Engineer: What surface does this minibinder cover on its target, a DUF2513 domain-containing protein from Micromonosporaceae?

Target: MGAGDWNWNDAWIFVSAVIAERLERDRALHAALPVSGATLADLLAAADFLHHSVPNRTDLEESIRRLAGAGLITVEDDIIEVASAGEQLWRTRPFSGLSSAVMTLQAQLNRAAQPGYTDWTLSENVYTAAVREYSHRLADGR

Starting binder: DERELTPEQVAELRRIGERAARQEVKDGSGREAVLKASDEIGNFRAAIPLILVYFTSLYALRAQ

The two are predicted to dock like this:
């Protein structure tokens, strides 16, 4: 047992980051634009897609701190990327479809990594803006 | 390296994603349909284009 086990939210956020980054990568390559990481709104969209809920600010901040502190993701200017260690952990996970991806990934995290810590902060203003951006996409992208 | 999708596979994923987007607008069942299709495929690499088509179609339908 490490200093702390990974919780379900940590796994949920990590899988969401993988999906969001890969969707953004695919979109950028199709458009012949430089590949970039995922925005917070992209992350929230993936999270809501996976489990029909949006993580709250505190849970999101804590999971991002733990994942980034473990070197599994990076966060720069609130842009999220999966780090090479995170990609390695993802590629070595047991095979699964999307419905069991979070549960499977949580087991892989607990098997292969230890939670960390960083000082990264998710302010209420930044979180609220990301939720509002995602909500406008949902509410008939009009 | 994962195997590339054939044109026939890409076309099938597009059809599934587009139908799921219409189902989502109609009665909210599109997300579940995509998850089920992803589970049947069992290959996360193929799930990314499926999700992309789904979201692209959904946003286009909702912009109407």
């Amino acid at each position: 047992m490490g200093a702390g086990d990974w919780n379900w939210n940590d796994a949920w956020i990590f899988v969401s980051a993988v999906i969001a980054e890969r969707l953004e990568r695919d979109r950028a390559l199709h458009a012949a634009l430089p590949v970039s990481g995922a925005t917070l709104a992209d992350l929230l969209a993936a999270a809501d897609f996976l489990h029909h809920s949006v993580p709250n600010r505190t849970d999101l901040e804590e999971s991002i701190r733990r994942l980034a502190g473990a070197g599994l993701i990076t966060v720069e200017d609130d842009i999220i990327e999966v780090a090479s260690a995170g990609e390695q952990l993802w590629r070595t996970r047991p095979f699964s479809g999307l419905s069991s991806a979070v549960m499977t990934l949580q087991a892989q995290l607990n098997r292969a990594a230890q939670p960390g810590y960083t000082d990264w902060t998710l302010s209420e203003n930044v979180y609220t803006a990301a939720v509002r951006e995602y909500s406008h996409r949902l509410a008939d992208g009009r | 390296d994962e195997r590339e999708l054939t044109p026939e596979q890409v076309a099938e994923l597009r059809r599934i994603g587009e139908r799921a987007a219409r189902q989502e607008v109609k009665d909210g069942s599109g997300r579940e349909a995509v998850l089920k299709a992803s589970d049947e495929i069992g290959n996360f690499r193929a799930a990314i284009p499926l999700i992309l088509v789904y979201f692209t179609s959904l946003y286009a339908l909702r912009a109407q």

Analyst: Its second and third helices cover a largely hydrophobic patch formed by the target's Ile19, Leu23, Phe49, Trp90 and Leu98, bordered by polar groups. Every structure and binding effect here is a computed estimate, with nothing measured.

Engineer: The binder's Arg31, in helix 2, hydrogen-bonds to the backbone of target Phe49 and Leu50 and lies against Phe49 and His52. Does arginine 31 to leucine hurt binding?

Analyst: Yes, predicted binding falls sharply, and no reliable pose emerges. Leucine's side chain cannot donate hydrogen bonds, which probably contributes.

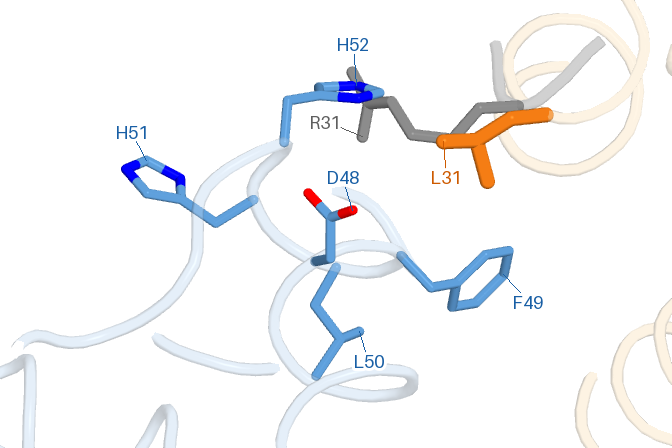
Arginine 31 to leucine beside target Phe49, Leu50 and His52, with the old side chain gray, the new orange and the target blue. Here and below, any dashes link polar atoms that lie close in one sampled model; the text goes by what most predictions agree on, which may be fewer bonds.

Engineer: Ala63, ending helix 3, grazes target Asp140 and Gly141. How does alanine 63 to leucine compare with the incumbent, our best design so far?

Analyst: Predicted binding is comparable. Leucine finds no lasting contact, so the starting design stays.

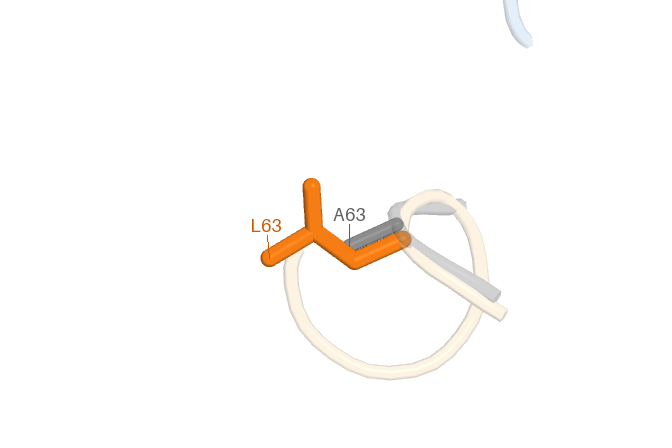
Alanine 63 to leucine, with the old binder overlaid on the new pose and no target residue near enough to draw.

Engineer: Ser38, in helix 2, touches target Leu98 and hydrogen-bonds to its backbone. Leu52, in helix 3, touches target Leu23 and Asp26. Should I order serine 38 to alanine with leucine 52 to arginine?

Analyst: Predicted binding improves, and this becomes the incumbent. Ala38 still touches Leu98, without the hydrogen bond, while Arg52 forms a salt bridge with Asp26. Charge pairing and alanine's helix preference could both help, but neither is isolated.

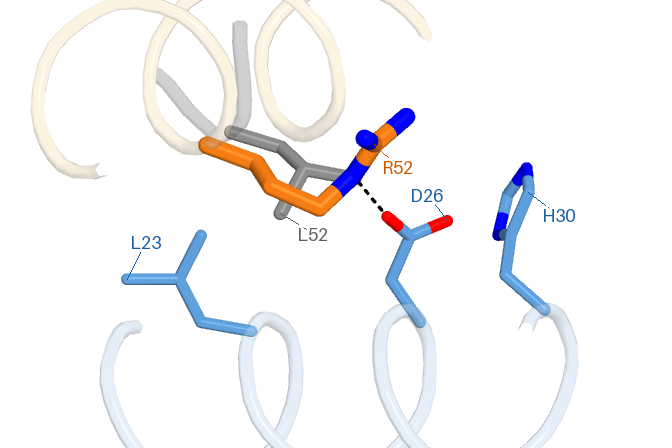
Leucine 52 to arginine near target Leu23, Asp26 and His30.

Engineer: Back at the binder's Arg31, with its hydrogen bonds to the target backbone, does arginine 31 to glutamine hurt?

Analyst: Yes, modelled binding is weaker. Glutamine keeps the same contacts, so they don't explain the loss. Arginine's positive charge may suit the backbone carbonyls at this helix end.

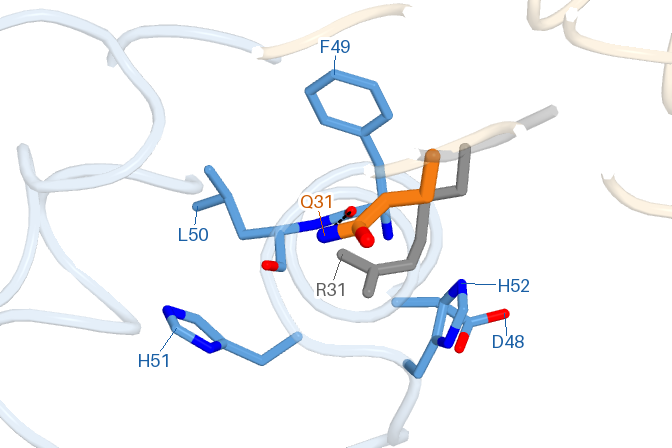
Arginine 31 to glutamine beside target Phe49, Leu50 and His52.

Engineer: Tyr54, in helix 3, rests against target Phe49. How does tyrosine 54 to phenylalanine compare?

Analyst: It is predicted to bind worse than the incumbent. The ring now only brushes Phe49; perhaps the hydroxyl helps position it.

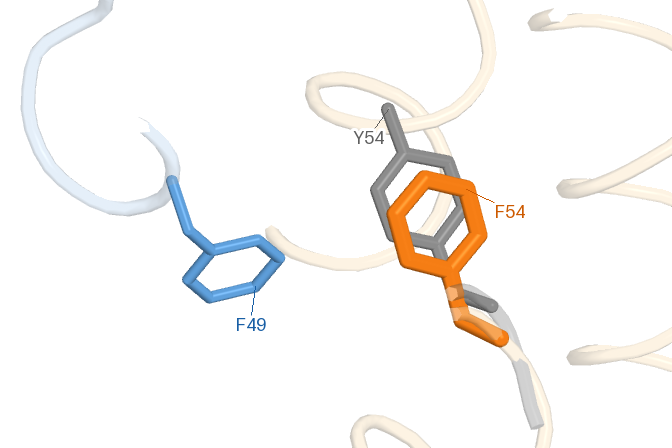
Tyrosine 54 to phenylalanine beside target Phe49.

Engineer: Next door, Phe55 contacts target Leu23, Ala45 and Phe49. Is phenylalanine 55 to tryptophan worth ordering?

Analyst: Binding is expected to improve, so we carry it forward. Tryptophan keeps those partners, and the binder's Ile48 gains contact with target Ile19. The larger ring probably fills this hydrophobic site more completely.

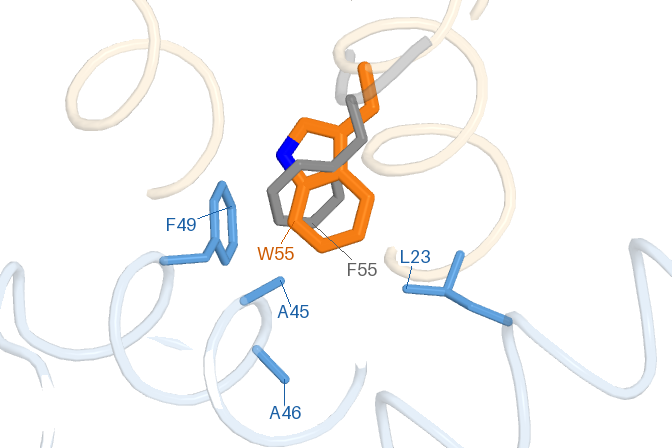
Phenylalanine 55 to tryptophan among target Leu23, Ala45, Ala46 and Phe49.

Engineer: Arg31 bonds to the target backbone, while Arg62, late in helix 3, skims target Leu138 and Gly141. Does arginine 31 to serine with arginine 62 to valine hurt?

Analyst: Yes, severely in the prediction. Ser31 hydrogen-bonds to target His52 but loses the backbone bonds, Val62 meets target Leu138 and Ala139, and the binder's Ile48 leaves Ile19 and Leu23. The earlier candidates make position 31 a suspect, though either substitution could contribute.

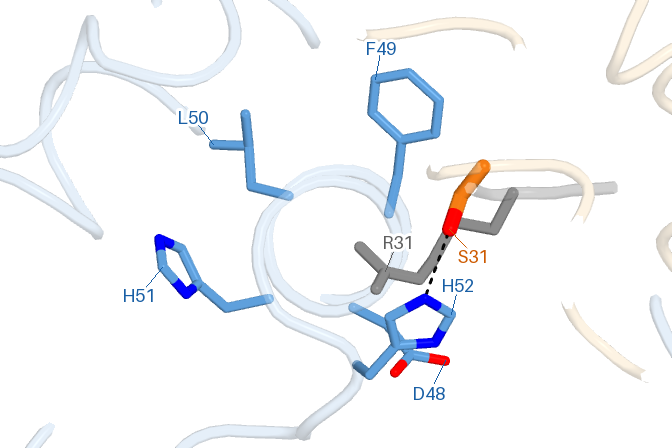
Arginine 31 to serine near target Phe49, Leu50 and His52.

Engineer: Phe44, early in helix 3, nestles among target Val18, Ile19, Trp90 and Leu98. How does phenylalanine 44 to proline fare?

Analyst: Its computed binding is far worse than the incumbent's. Proline touches only target Phe95 and is presumably too small to fill the pocket.

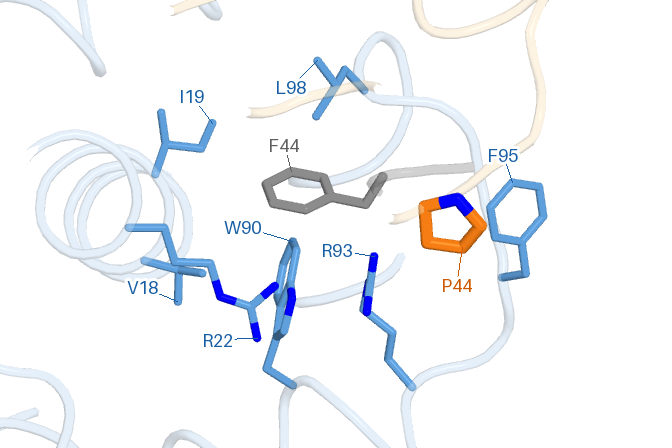
Phenylalanine 44 to proline near target Val18, Ile19, Trp90, Phe95 and Leu98.

Engineer: Given Arg62's light contact with target Leu138 and Gly141, would you order arginine 62 to glutamate?

Analyst: No, predicted binding drops. Glutamate reaches target Arg142 but forms no salt bridge, and the contacts offer no clear explanation.

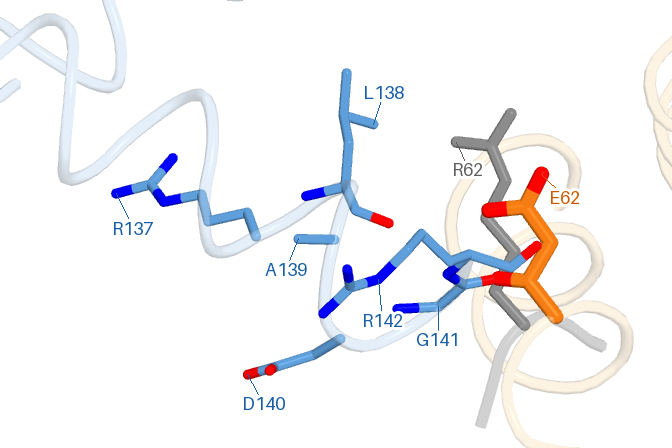
Arginine 62 to glutamate beside target Arg137 through Arg142.

Engineer: Asp39, in helix 2, touches target Gly97 and hydrogen-bonds to the Leu98 and Ser99 backbone and the Ser99 side chain. Does aspartate 39 to phenylalanine hurt?

Analyst: Yes, predicted binding is much weaker, with no dependable placement of the binder. A bulky ring likely cannot replace a carboxylate fitted to that loop.

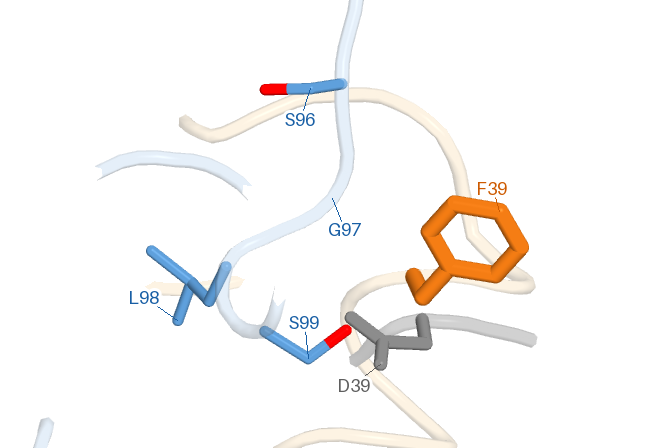
Aspartate 39 to phenylalanine by the target loop from Ser96 to Ser99.

Engineer: Val34, in helix 2, and Tyr54 both touch target Phe49. How does valine 34 to lysine with tyrosine 54 to phenylalanine compare?

Analyst: It is modelled as binding far worse. Lys34 still touches Phe49, but Phe54 loses steady contact and the binder's Arg31 loses its backbone bonds. Phe54 alone cost less, on an earlier incumbent, so lysine may add disruption.

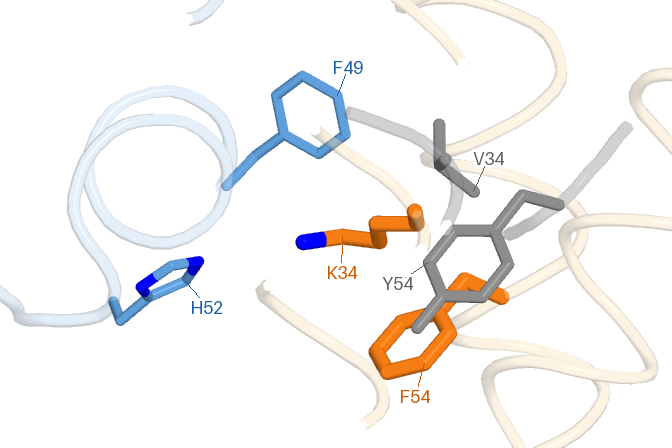
Valine 34 to lysine and tyrosine 54 to phenylalanine near target Phe49 and His52.

Engineer: The binder's Phe44 fills the pocket by target Ile19, and its Arg52 pairs with target Asp26. Should I order phenylalanine 44 to tyrosine with arginine 52 to lysine?

Analyst: No, expected binding drops steeply. Lysine keeps the salt bridge, though it fits less snugly. Tyrosine touches target Trp90, Arg93 and Leu98 but leaves Val18 and Ile19. The pocket may disfavor a hydroxyl, but the substitutions aren't separated.

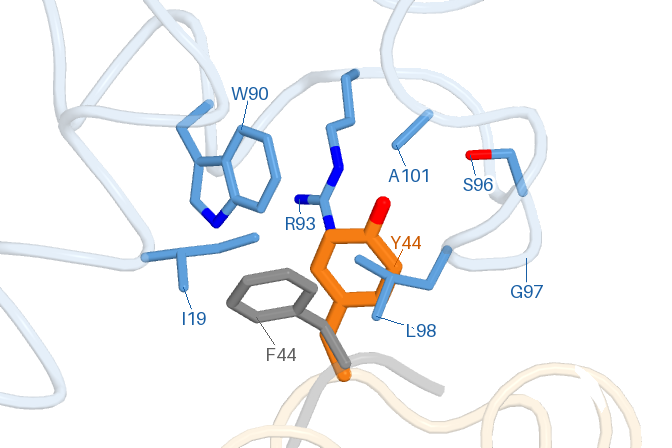
Phenylalanine 44 to tyrosine near target Ile19, Trp90, Arg93 and Leu98.

Engineer: Asp39 hydrogen-bonds to target Leu98 and Ser99. Does aspartate 39 to glutamate hurt?

Analyst: Yes, the predicted loss is large. Glutamate keeps the bonds to Ser99 but loses Gly97 and the Leu98 backbone. The charge is unchanged, so length apparently matters.

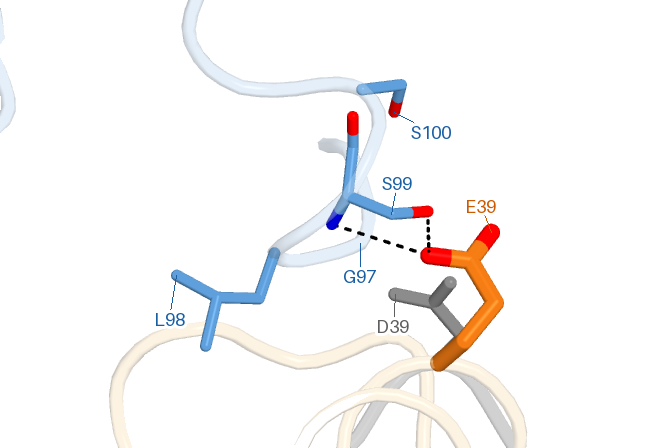
Aspartate 39 to glutamate beside target Gly97 through Ser100.

Engineer: With Phe44 in its pocket and Tyr54 against target Phe49, how does phenylalanine 44 to serine with tyrosine 54 to phenylalanine compare?

Analyst: Predicted binding is far below the incumbent's. Serine trades hydrophobic contacts for hydrogen bonds to target Arg93 and the Ser96 backbone. Phe54 still touches Phe49, but the binder's Arg31 loses its backbone bonds while pairing with target Asp48. An emptied pocket plausibly compounds the cost of Phe54.

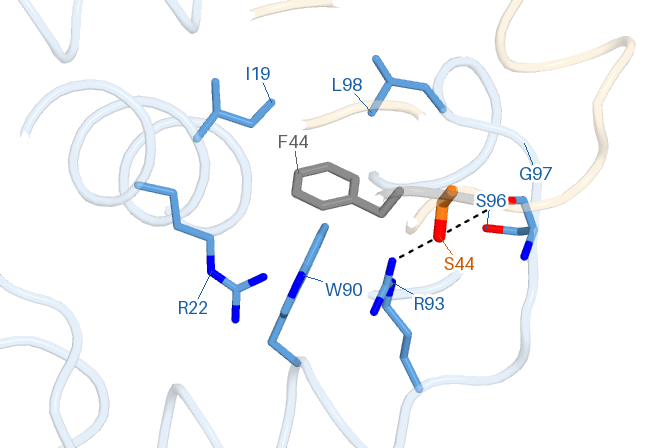
Phenylalanine 44 to serine near target Ile19, Trp90, Arg93, Ser96 and Leu98.

Engineer: The binder's Pro49, in helix 3, has no persistent target contact. Is proline 49 to leucine worth ordering?

Analyst: Predicted binding improves greatly, making this the incumbent. Leucine has no steady contact either, though the binder's Ala47 regains contact with target Leu98. Proline lacks the backbone hydrogen that a helix needs, so replacing it may steady the helix carrying Phe44 and Trp55.

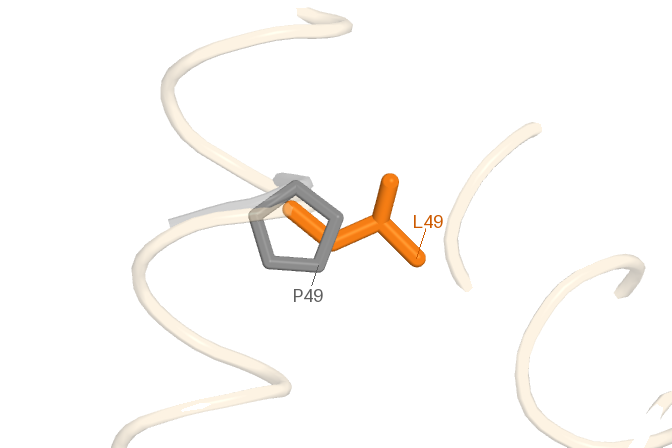
Proline 49 to leucine, with no target residue near enough to draw.

Engineer: Late in helix 3, Ala60 grazes target Gly141, and Ala63 grazes Asp140 and Gly141. Does alanine 60 to serine with alanine 63 to phenylalanine hurt?

Analyst: No, computed binding is essentially unchanged, and the incumbent stays. Ser60 has no lasting contact, Phe63 lies against target Ala139 through Gly141, and the binder's Phe44 loses touch with target Arg22. Added contact at this edge seems to offer little.

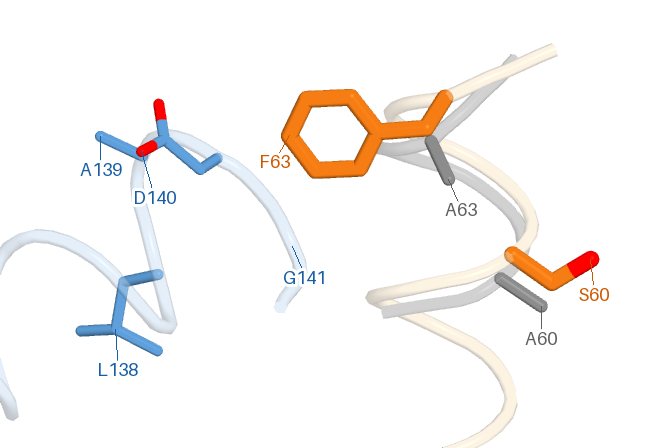
Alanine 63 to phenylalanine and alanine 60 to serine near target Leu138 through Gly141.

Engineer: Which design comes out best?

Analyst: The one carrying serine 38 to alanine, leucine 52 to arginine, phenylalanine 55 to tryptophan and proline 49 to leucine. It is predicted to bind far better than the start, with a confidently modelled interface.

Final binder: DERELTPEQVAELRRIGERAARQEVKDGSGREAVLKAADEIGNFRAAILLIRVYWTSLYALRAQ

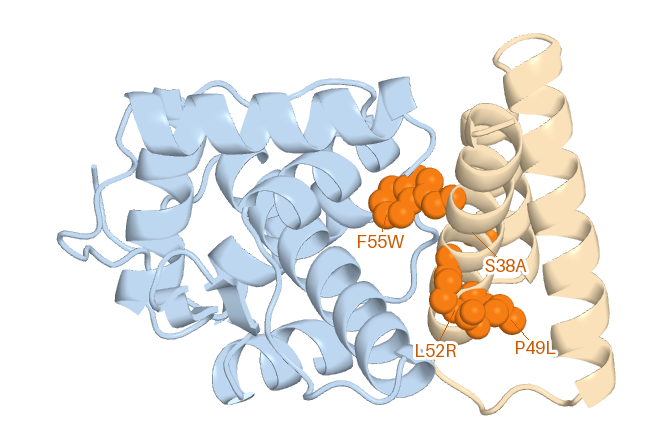
The final complex, with the target pale blue, the binder pale orange and the changed side chains as orange spheres.

Engineer: What does this target want from a binder?

Analyst: The predictions favor a hydrophobic center held by precisely placed polar groups. On the binder, that means phenylalanine at 44 for the target's Ile19, Trp90 and Leu98 pocket, tryptophan at 55 against Leu23 and Phe49, and Val34 and Tyr54 beside Phe49. Arg31 and the short, acidic Asp39 secure the target backbone at either side.

Ala38 and Arg52 are favored as a pair, although the Asp26 salt bridge is absent from the final model. The predictions also favor leucine over proline at 49, even without direct contact. They argue against shrinking Phe44, replacing Arg31 or Asp39 even conservatively, removing Tyr54's hydroxyl or putting glutamate at 62, and show no gain from extra bulk at 63.